# Tuning a minibinder against a DinB-like protein

The target was a DinB-like domain-containing protein from Sphingobacteriaceae, possibly a single domain of it: MSNLLIQNLVKQLQDVQDGDLWLDENFIKKIDTLTPEQALTRPIPDIHSVAEIVSHLLEWRRDCIRKLQGQKSTLTIESNENWRSNNELKQIGWKKLKDDFYASQYHLIRLIEIRDDAFLAQECGTYTFQALLEGMIHHDLYHLGQIGISIKLLKVHGLLK

The starting design was an 81-residue minibinder: SLTDEEYALLLQFQAQIILFMVEEYEDAEELGFDEEILEEFLEIVREKLRAKGISEENIDIILDYLTLFAPDFFRMIDEYR

The site combined a helical stretch of the target, including His138, Leu141, Tyr142 and Gly145, with a loop carrying Trp22 and Leu23. The binder laid its first helix across both, supported by its second and third helices.

Nothing here was measured: the structures were computed, and the effect of each replacement was inferred from how the modelled interface was rated. Each mutant was built on, and compared with, the best design up to that point, called the parent.

## The binder's loop

Against the target, the p.Glu29Pro form was predicted to perform on a par with the parent, which stayed in place. Neither glutamate nor proline at this loop position held a steady contact with the target. Elsewhere, binder Glu26 settled against target Ile149 and binder Arg81 against target Tyr142, without any clear benefit.

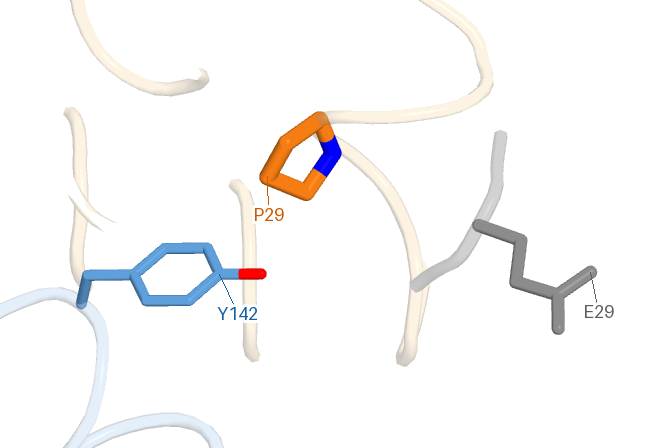
Close-up of p.Glu29Pro near target Tyr142, with the old binder laid onto the new pose; in all close-ups the old side chain is gray, the new one orange and the target's residues blue. Only one of the repeated predictions is pictured each time, with dashes for its possible hydrogen bonds; the text counts only contacts that most of the models share.

## The first helix, around target Trp22

Incorporating p.Gln12Asn was predicted to reduce affinity sharply. The binder's Gln12 had rested against the target's own Gln12 and hydrogen-bonded to target Trp22. Asparagine offers the same amide on a side chain one carbon shorter, so it may have fallen short of its partner, although the mutant could not be placed reliably enough to tell.

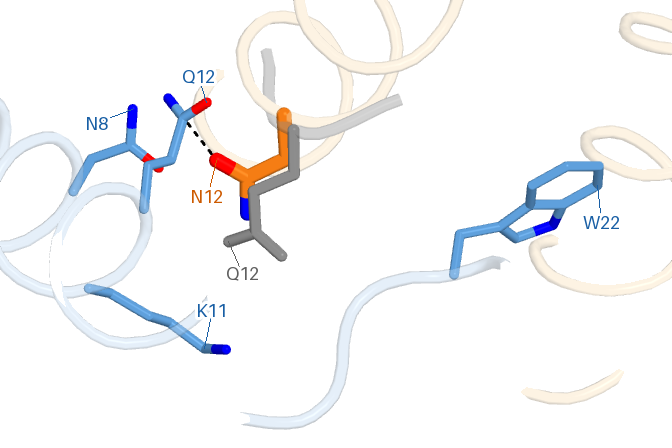
Close-up of p.Gln12Asn with target Asn8, Lys11, Gln12 and Trp22.

Modelled affinity after p.Phe13Tyr stood far below that of the parent. Binder Phe13 had packed against target Trp22, and with tyrosine no trustworthy complex emerged. The only difference is a hydroxyl group, which suggests little tolerance for a change of shape or polarity beside the tryptophan.

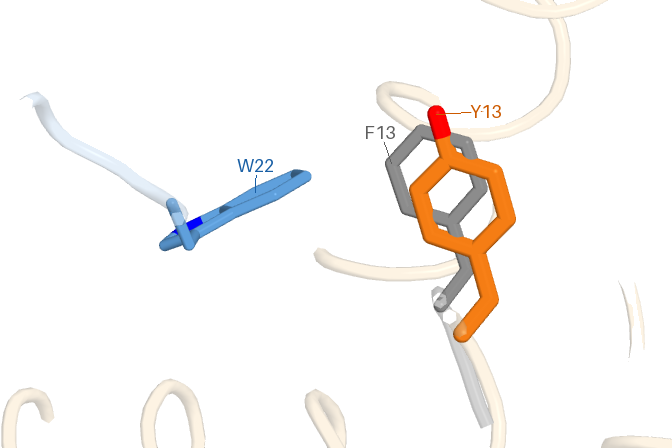
Close-up of p.Phe13Tyr with target Trp22.

Taken alone, the p.Ala15Arg variant was expected to bind much less tightly than the parent. Binder Ala15 had only grazed target Gln12, Ile137, His138 and Leu141, and the arginine mutant's position was uncertain. Light contact need not mean spare room: a methyl group ringed by target residues probably sat where a long, charged side chain could not fit.

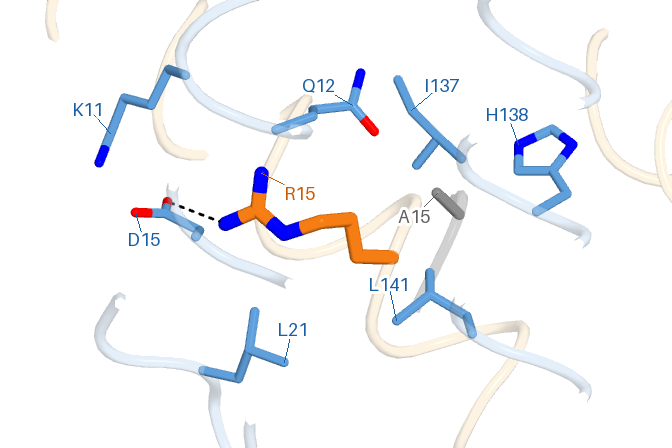
Close-up of p.Ala15Arg with target Lys11, Gln12, Asp15, Leu21, Ile137, His138 and Leu141.

Carrying p.Asp4Ser, the binder was predicted to attach less firmly. Its Asp4 had leaned on target Leu4, which the smaller serine hardly reached. Binder Phe20 and Ile44 gained contact with target Trp22, but binder Leu9 lost its packing there, Gln12 lost its hydrogen bond to that residue, and Leu11 left target Asn8. A change near the tip of the helix seemed to have shifted how the rest of it sat.

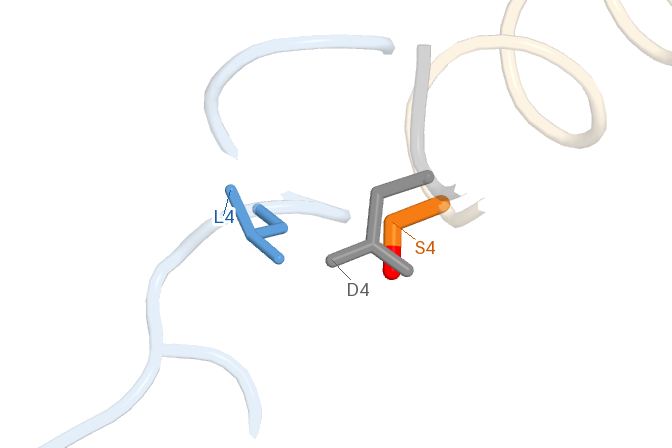
Close-up of p.Asp4Ser with target Leu4.

Adding p.Leu9Val made predicted binding much weaker. Binder Leu9 had been another of the side chains gathered around target Trp22, and the valine mutant found no dependable binding position. Valine is shorter and branches next to the backbone, so it plausibly gave up both reach and some helix stability.

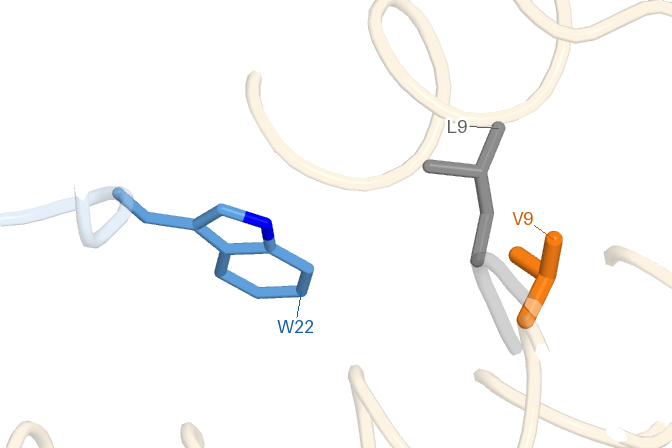
Close-up of p.Leu9Val with target Trp22.

## The loop and the target's Leu23 patch

The p.Glu29Val form performed better than the parent in the prediction, and became the new parent. Where glutamate had made no lasting contact, valine brushed target Ile47. Binder Ala28 also came to rest on Ile47, binder Ile44 met target Leu23, and binder Glu23 formed a salt bridge with target Lys30, while binder Tyr80 lost its hydrogen bond to the backbone of target Gly135. Proline had removed the same charge with no gain, so the benefit more likely came from how valine seated the loop.

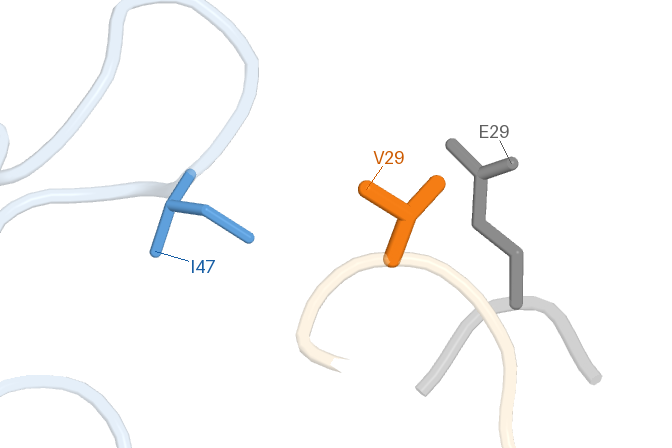
Close-up of p.Glu29Val with target Ile47.

Incorporating p.Phe20Val was expected to cut affinity steeply. Binder Phe20, on the first helix, had covered target Leu23, and without it the modelled arrangement was unreliable. Valine is hydrophobic too, but probably too small to replace the broad face of the ring.

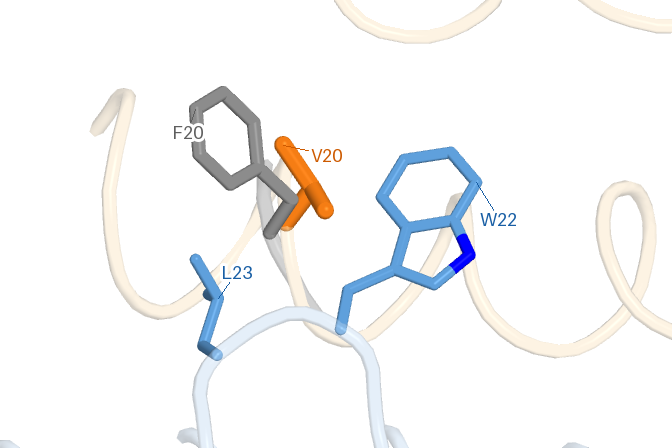
Close-up of p.Phe20Val with target Trp22 and Leu23.

Predicted affinity after p.Phe41Tyr stood about level with that of the parent, which was kept. Both rings at this position on the binder's second helix packed against target Leu23, and binder Ile18 picked up a contact with target Leu141. Unlike position 13, this spot apparently had room for a hydroxyl.

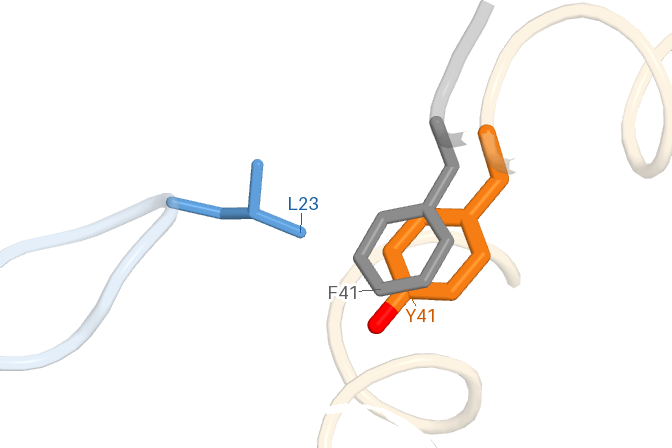
Close-up of p.Phe41Tyr with target Leu23.

## The middle of the first helix

On its own, p.Phe13Val was predicted to leave the binder holding the target far less tightly. The ring that had lain against target Trp22 was gone, and the complex could not be modelled with confidence. With both a slightly larger and a much smaller side chain faring badly, a close fit to the tryptophan looked like the requirement.

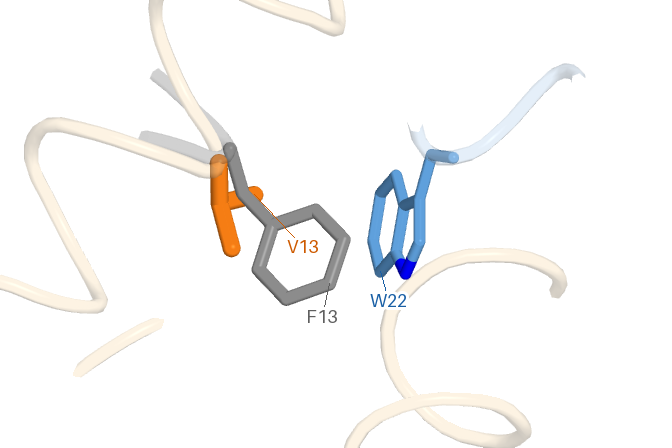
Close-up of p.Phe13Val with target Trp22.

Carrying p.Leu19Ala, the binder attached much less firmly in the model. Its Leu19 had contacted target Asp24, Leu141 and Leu144, and alanine kept only the two leucines. Binder Ile17, Ile18 and Glu23 found new contacts, but Ala28, Leu31 and Phe73 came away from target Ile47, Tyr142 and His138, respectively. A methyl group probably left this central space underfilled and let the binder shift.

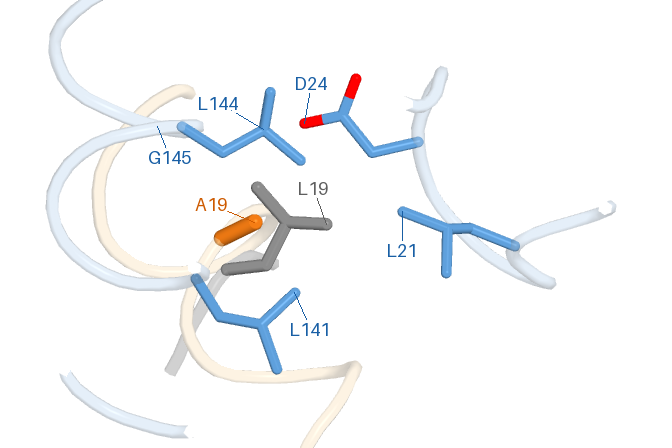
Close-up of p.Leu19Ala with target Leu21, Asp24, Leu141, Leu144 and Gly145.

Adding p.Leu19Phe made predicted binding tighter, and this mutant took over as the parent, with Val29 retained. The ring kept leucine's contacts with target Leu141 and Leu144, gave up Asp24, and reached Leu23, Glu25, Lys30 and Gly145. Binder Ile18 gained target Leu141, while binder Glu23 left target Gly145 and was no longer close to the like charge of target Asp24. Read alongside the alanine result, this suggested a space between the target's loop and helix that rewarded hydrophobic bulk.

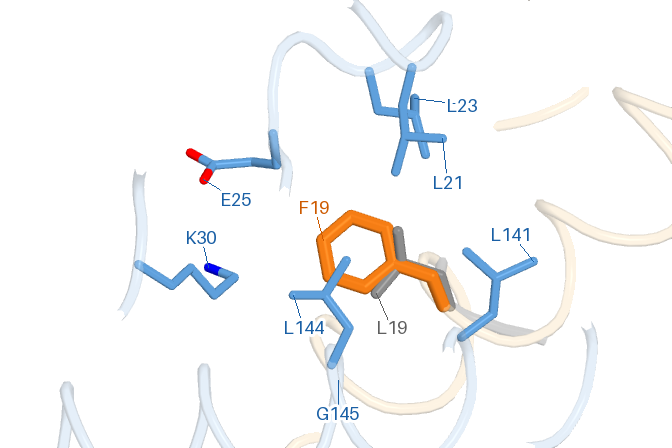
Close-up of p.Leu19Phe with target Leu21, Leu23, Glu25, Lys30, Leu141, Leu144 and Gly145.

## The rim and the polar contacts

Against the target, the p.Leu31Phe form was computed to do about as well as the parent, and it was not carried forward. Leu31, in the binder's loop, had packed on target Tyr142, whereas phenylalanine only skimmed it. The larger ring bought no closer fit here, and the looser contact seemed to cost little.

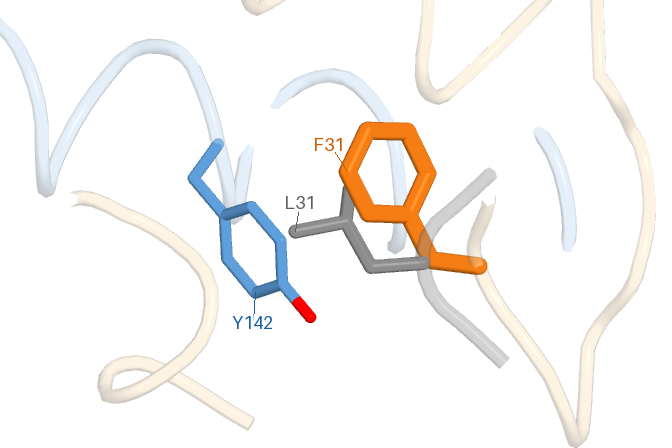
Close-up of p.Leu31Phe with target Tyr142.

Incorporating p.Gln12Arg lowered predicted affinity greatly. In this parent, binder Gln12 hydrogen-bonded to target Asn8 and Trp22 and lay against target Lys11 and Gln12. Arginine gave no credible placement. It is longer, cannot accept hydrogen bonds through its side chain, and would bring positive charge near Lys11. Together with the asparagine result, this pointed to a need for an amide at glutamine's length.

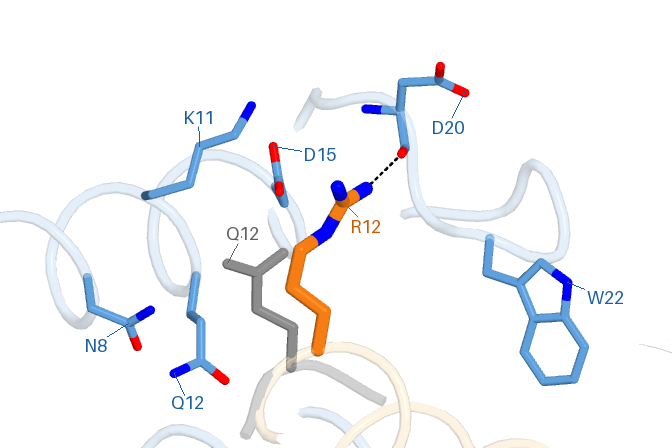
Close-up of p.Gln12Arg with target Asn8, Lys11, Gln12, Asp15, Asp20 and Trp22.

Expected affinity after p.Glu23Thr fell well below that of the parent. Binder Glu23 had paired with target Lys30 and rested on target Gly148, and the threonine mutant's docking was left in doubt. A short, neutral side chain cannot make that salt bridge, and threonine is also a poorer helix former, so either could have contributed.

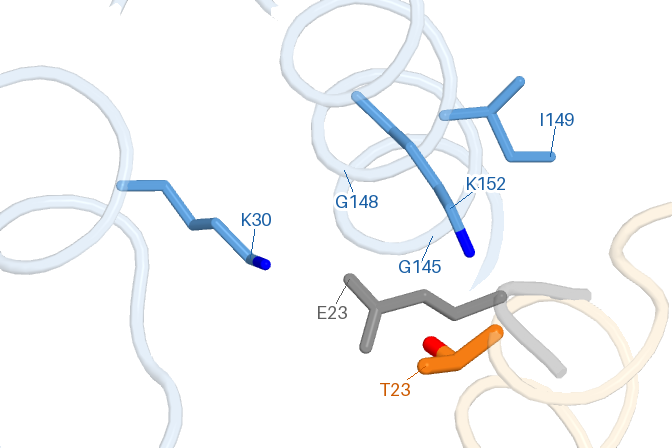
Close-up of p.Glu23Thr with target Lys30, Gly145, Gly148, Ile149 and Lys152.

Taken alone, the p.Asp27Tyr variant was predicted to bind far less tightly than the parent. Asp27, in the binder's loop, had made only glancing contact with target Ile149, while tyrosine packed against target Lys152. Neighboring binder Glu26 lost its salt bridge to that lysine and moved onto Ile149, and binder Ala28 and Leu31 lost target Ile47 and Tyr142. The ring appeared to win its own contact at the expense of the whole loop's fit.

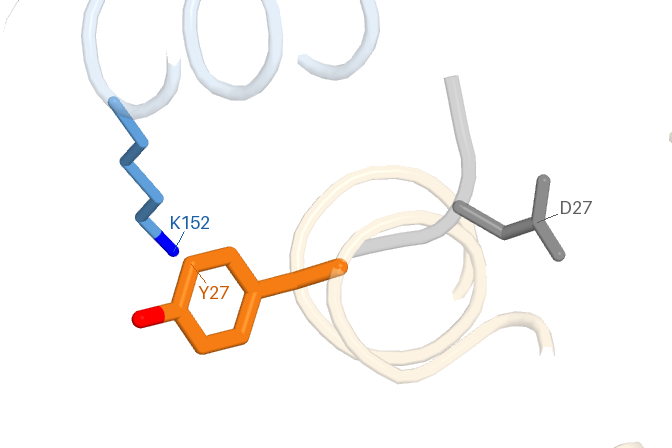
Close-up of p.Asp27Tyr with target Lys152, the old binder laid onto the new pose.

## Packing against target Trp22 and Gly145

With p.Phe13Ile, the binder was expected to attach much less firmly. Isoleucine still touched target Trp22, as phenylalanine had. Binder Leu49 joined it there, and binder Glu23 made a backbone hydrogen bond with target Lys152. However, binder Gln12 lost its hydrogen bond to Trp22, Glu26 its salt bridge to Lys152, and Ala28 its contact with target Ile47. As with tyrosine and valine, the likely problem was departing from phenylalanine's shape, since merely touching the tryptophan was not enough.

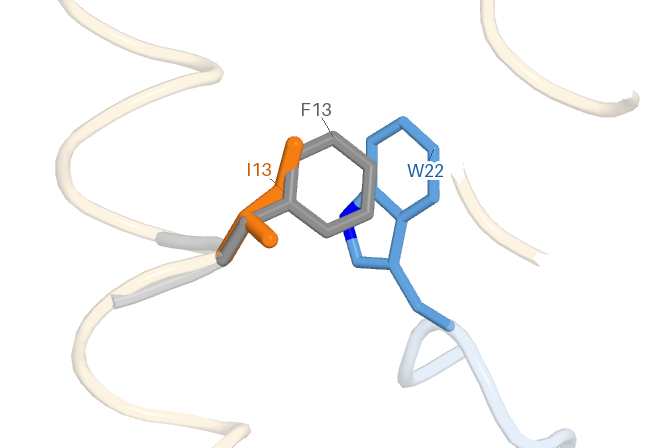
Close-up of p.Phe13Ile with target Trp22.

Adding p.Val22Ile to the binder made modelled binding far weaker. Both side chains, on the first helix, packed on target Tyr142, Gly145 and Gln146, so the local contacts did not explain the drop. Farther off, binder Ile44 gained target Trp22, but binder Leu9 and Gln12 lost their packing and hydrogen bond there, and the bridge from binder Glu26 to target Lys152 broke. Glycine lets a partner sit very close, and one extra carbon may have levered the helix out of place.

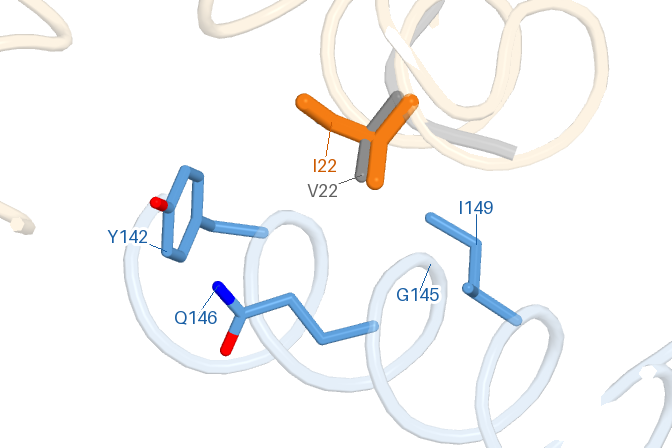
Close-up of p.Val22Ile with target Tyr142, Gly145, Gln146 and Ile149.

## The whole interface

The best design overall was p.Leu19Phe + p.Glu29Val, which had a confidently modelled interface and was predicted to bind far better than the start.

Its sequence was: SLTDEEYALLLQFQAQIIFFMVEEYEDAVELGFDEEILEEFLEIVREKLRAKGISEENIDIILDYLTLFAPDFFRMIDEYR

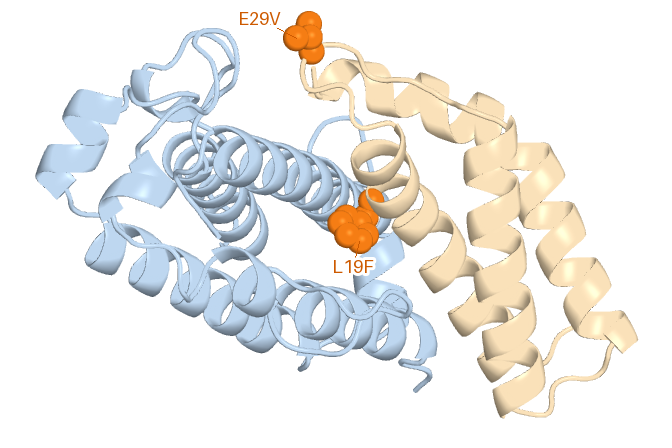
The whole final complex, with the target pale blue, the binder pale orange and the side chains that differ from the start as orange spheres.

## What this target wants

The predictions favored a snug enclosure of target Trp22 and Leu23: leucine at binder position 9, phenylalanine at 13 and 20, and either phenylalanine or tyrosine at 41. Binder Gln12 supplied hydrogen bonds to target Asn8 and Trp22, and aspartate was preferred to serine at position 4. Binder Gln16, Ile18 and Tyr80 also lay in the interface but were not tested.

Against the target's helical stretch, the preferred size depended on the spot. The models favored a large aromatic at binder position 19, over target Leu141 and Leu144, but alanine at 15 and valine at 22. At the rim, they favored acidic residues at binder positions 23 and 26, facing target Lys30 and Lys152, and valine at 29 near target Ile47.

The changes to avoid, by these predictions, were shrinking or reshaping the side chains around target Trp22, trimming binder positions 19, 20 or 23, and adding bulk at 15, 22 or 27. A new contact was of little use when it unseated the existing hydrogen bonds and salt bridges.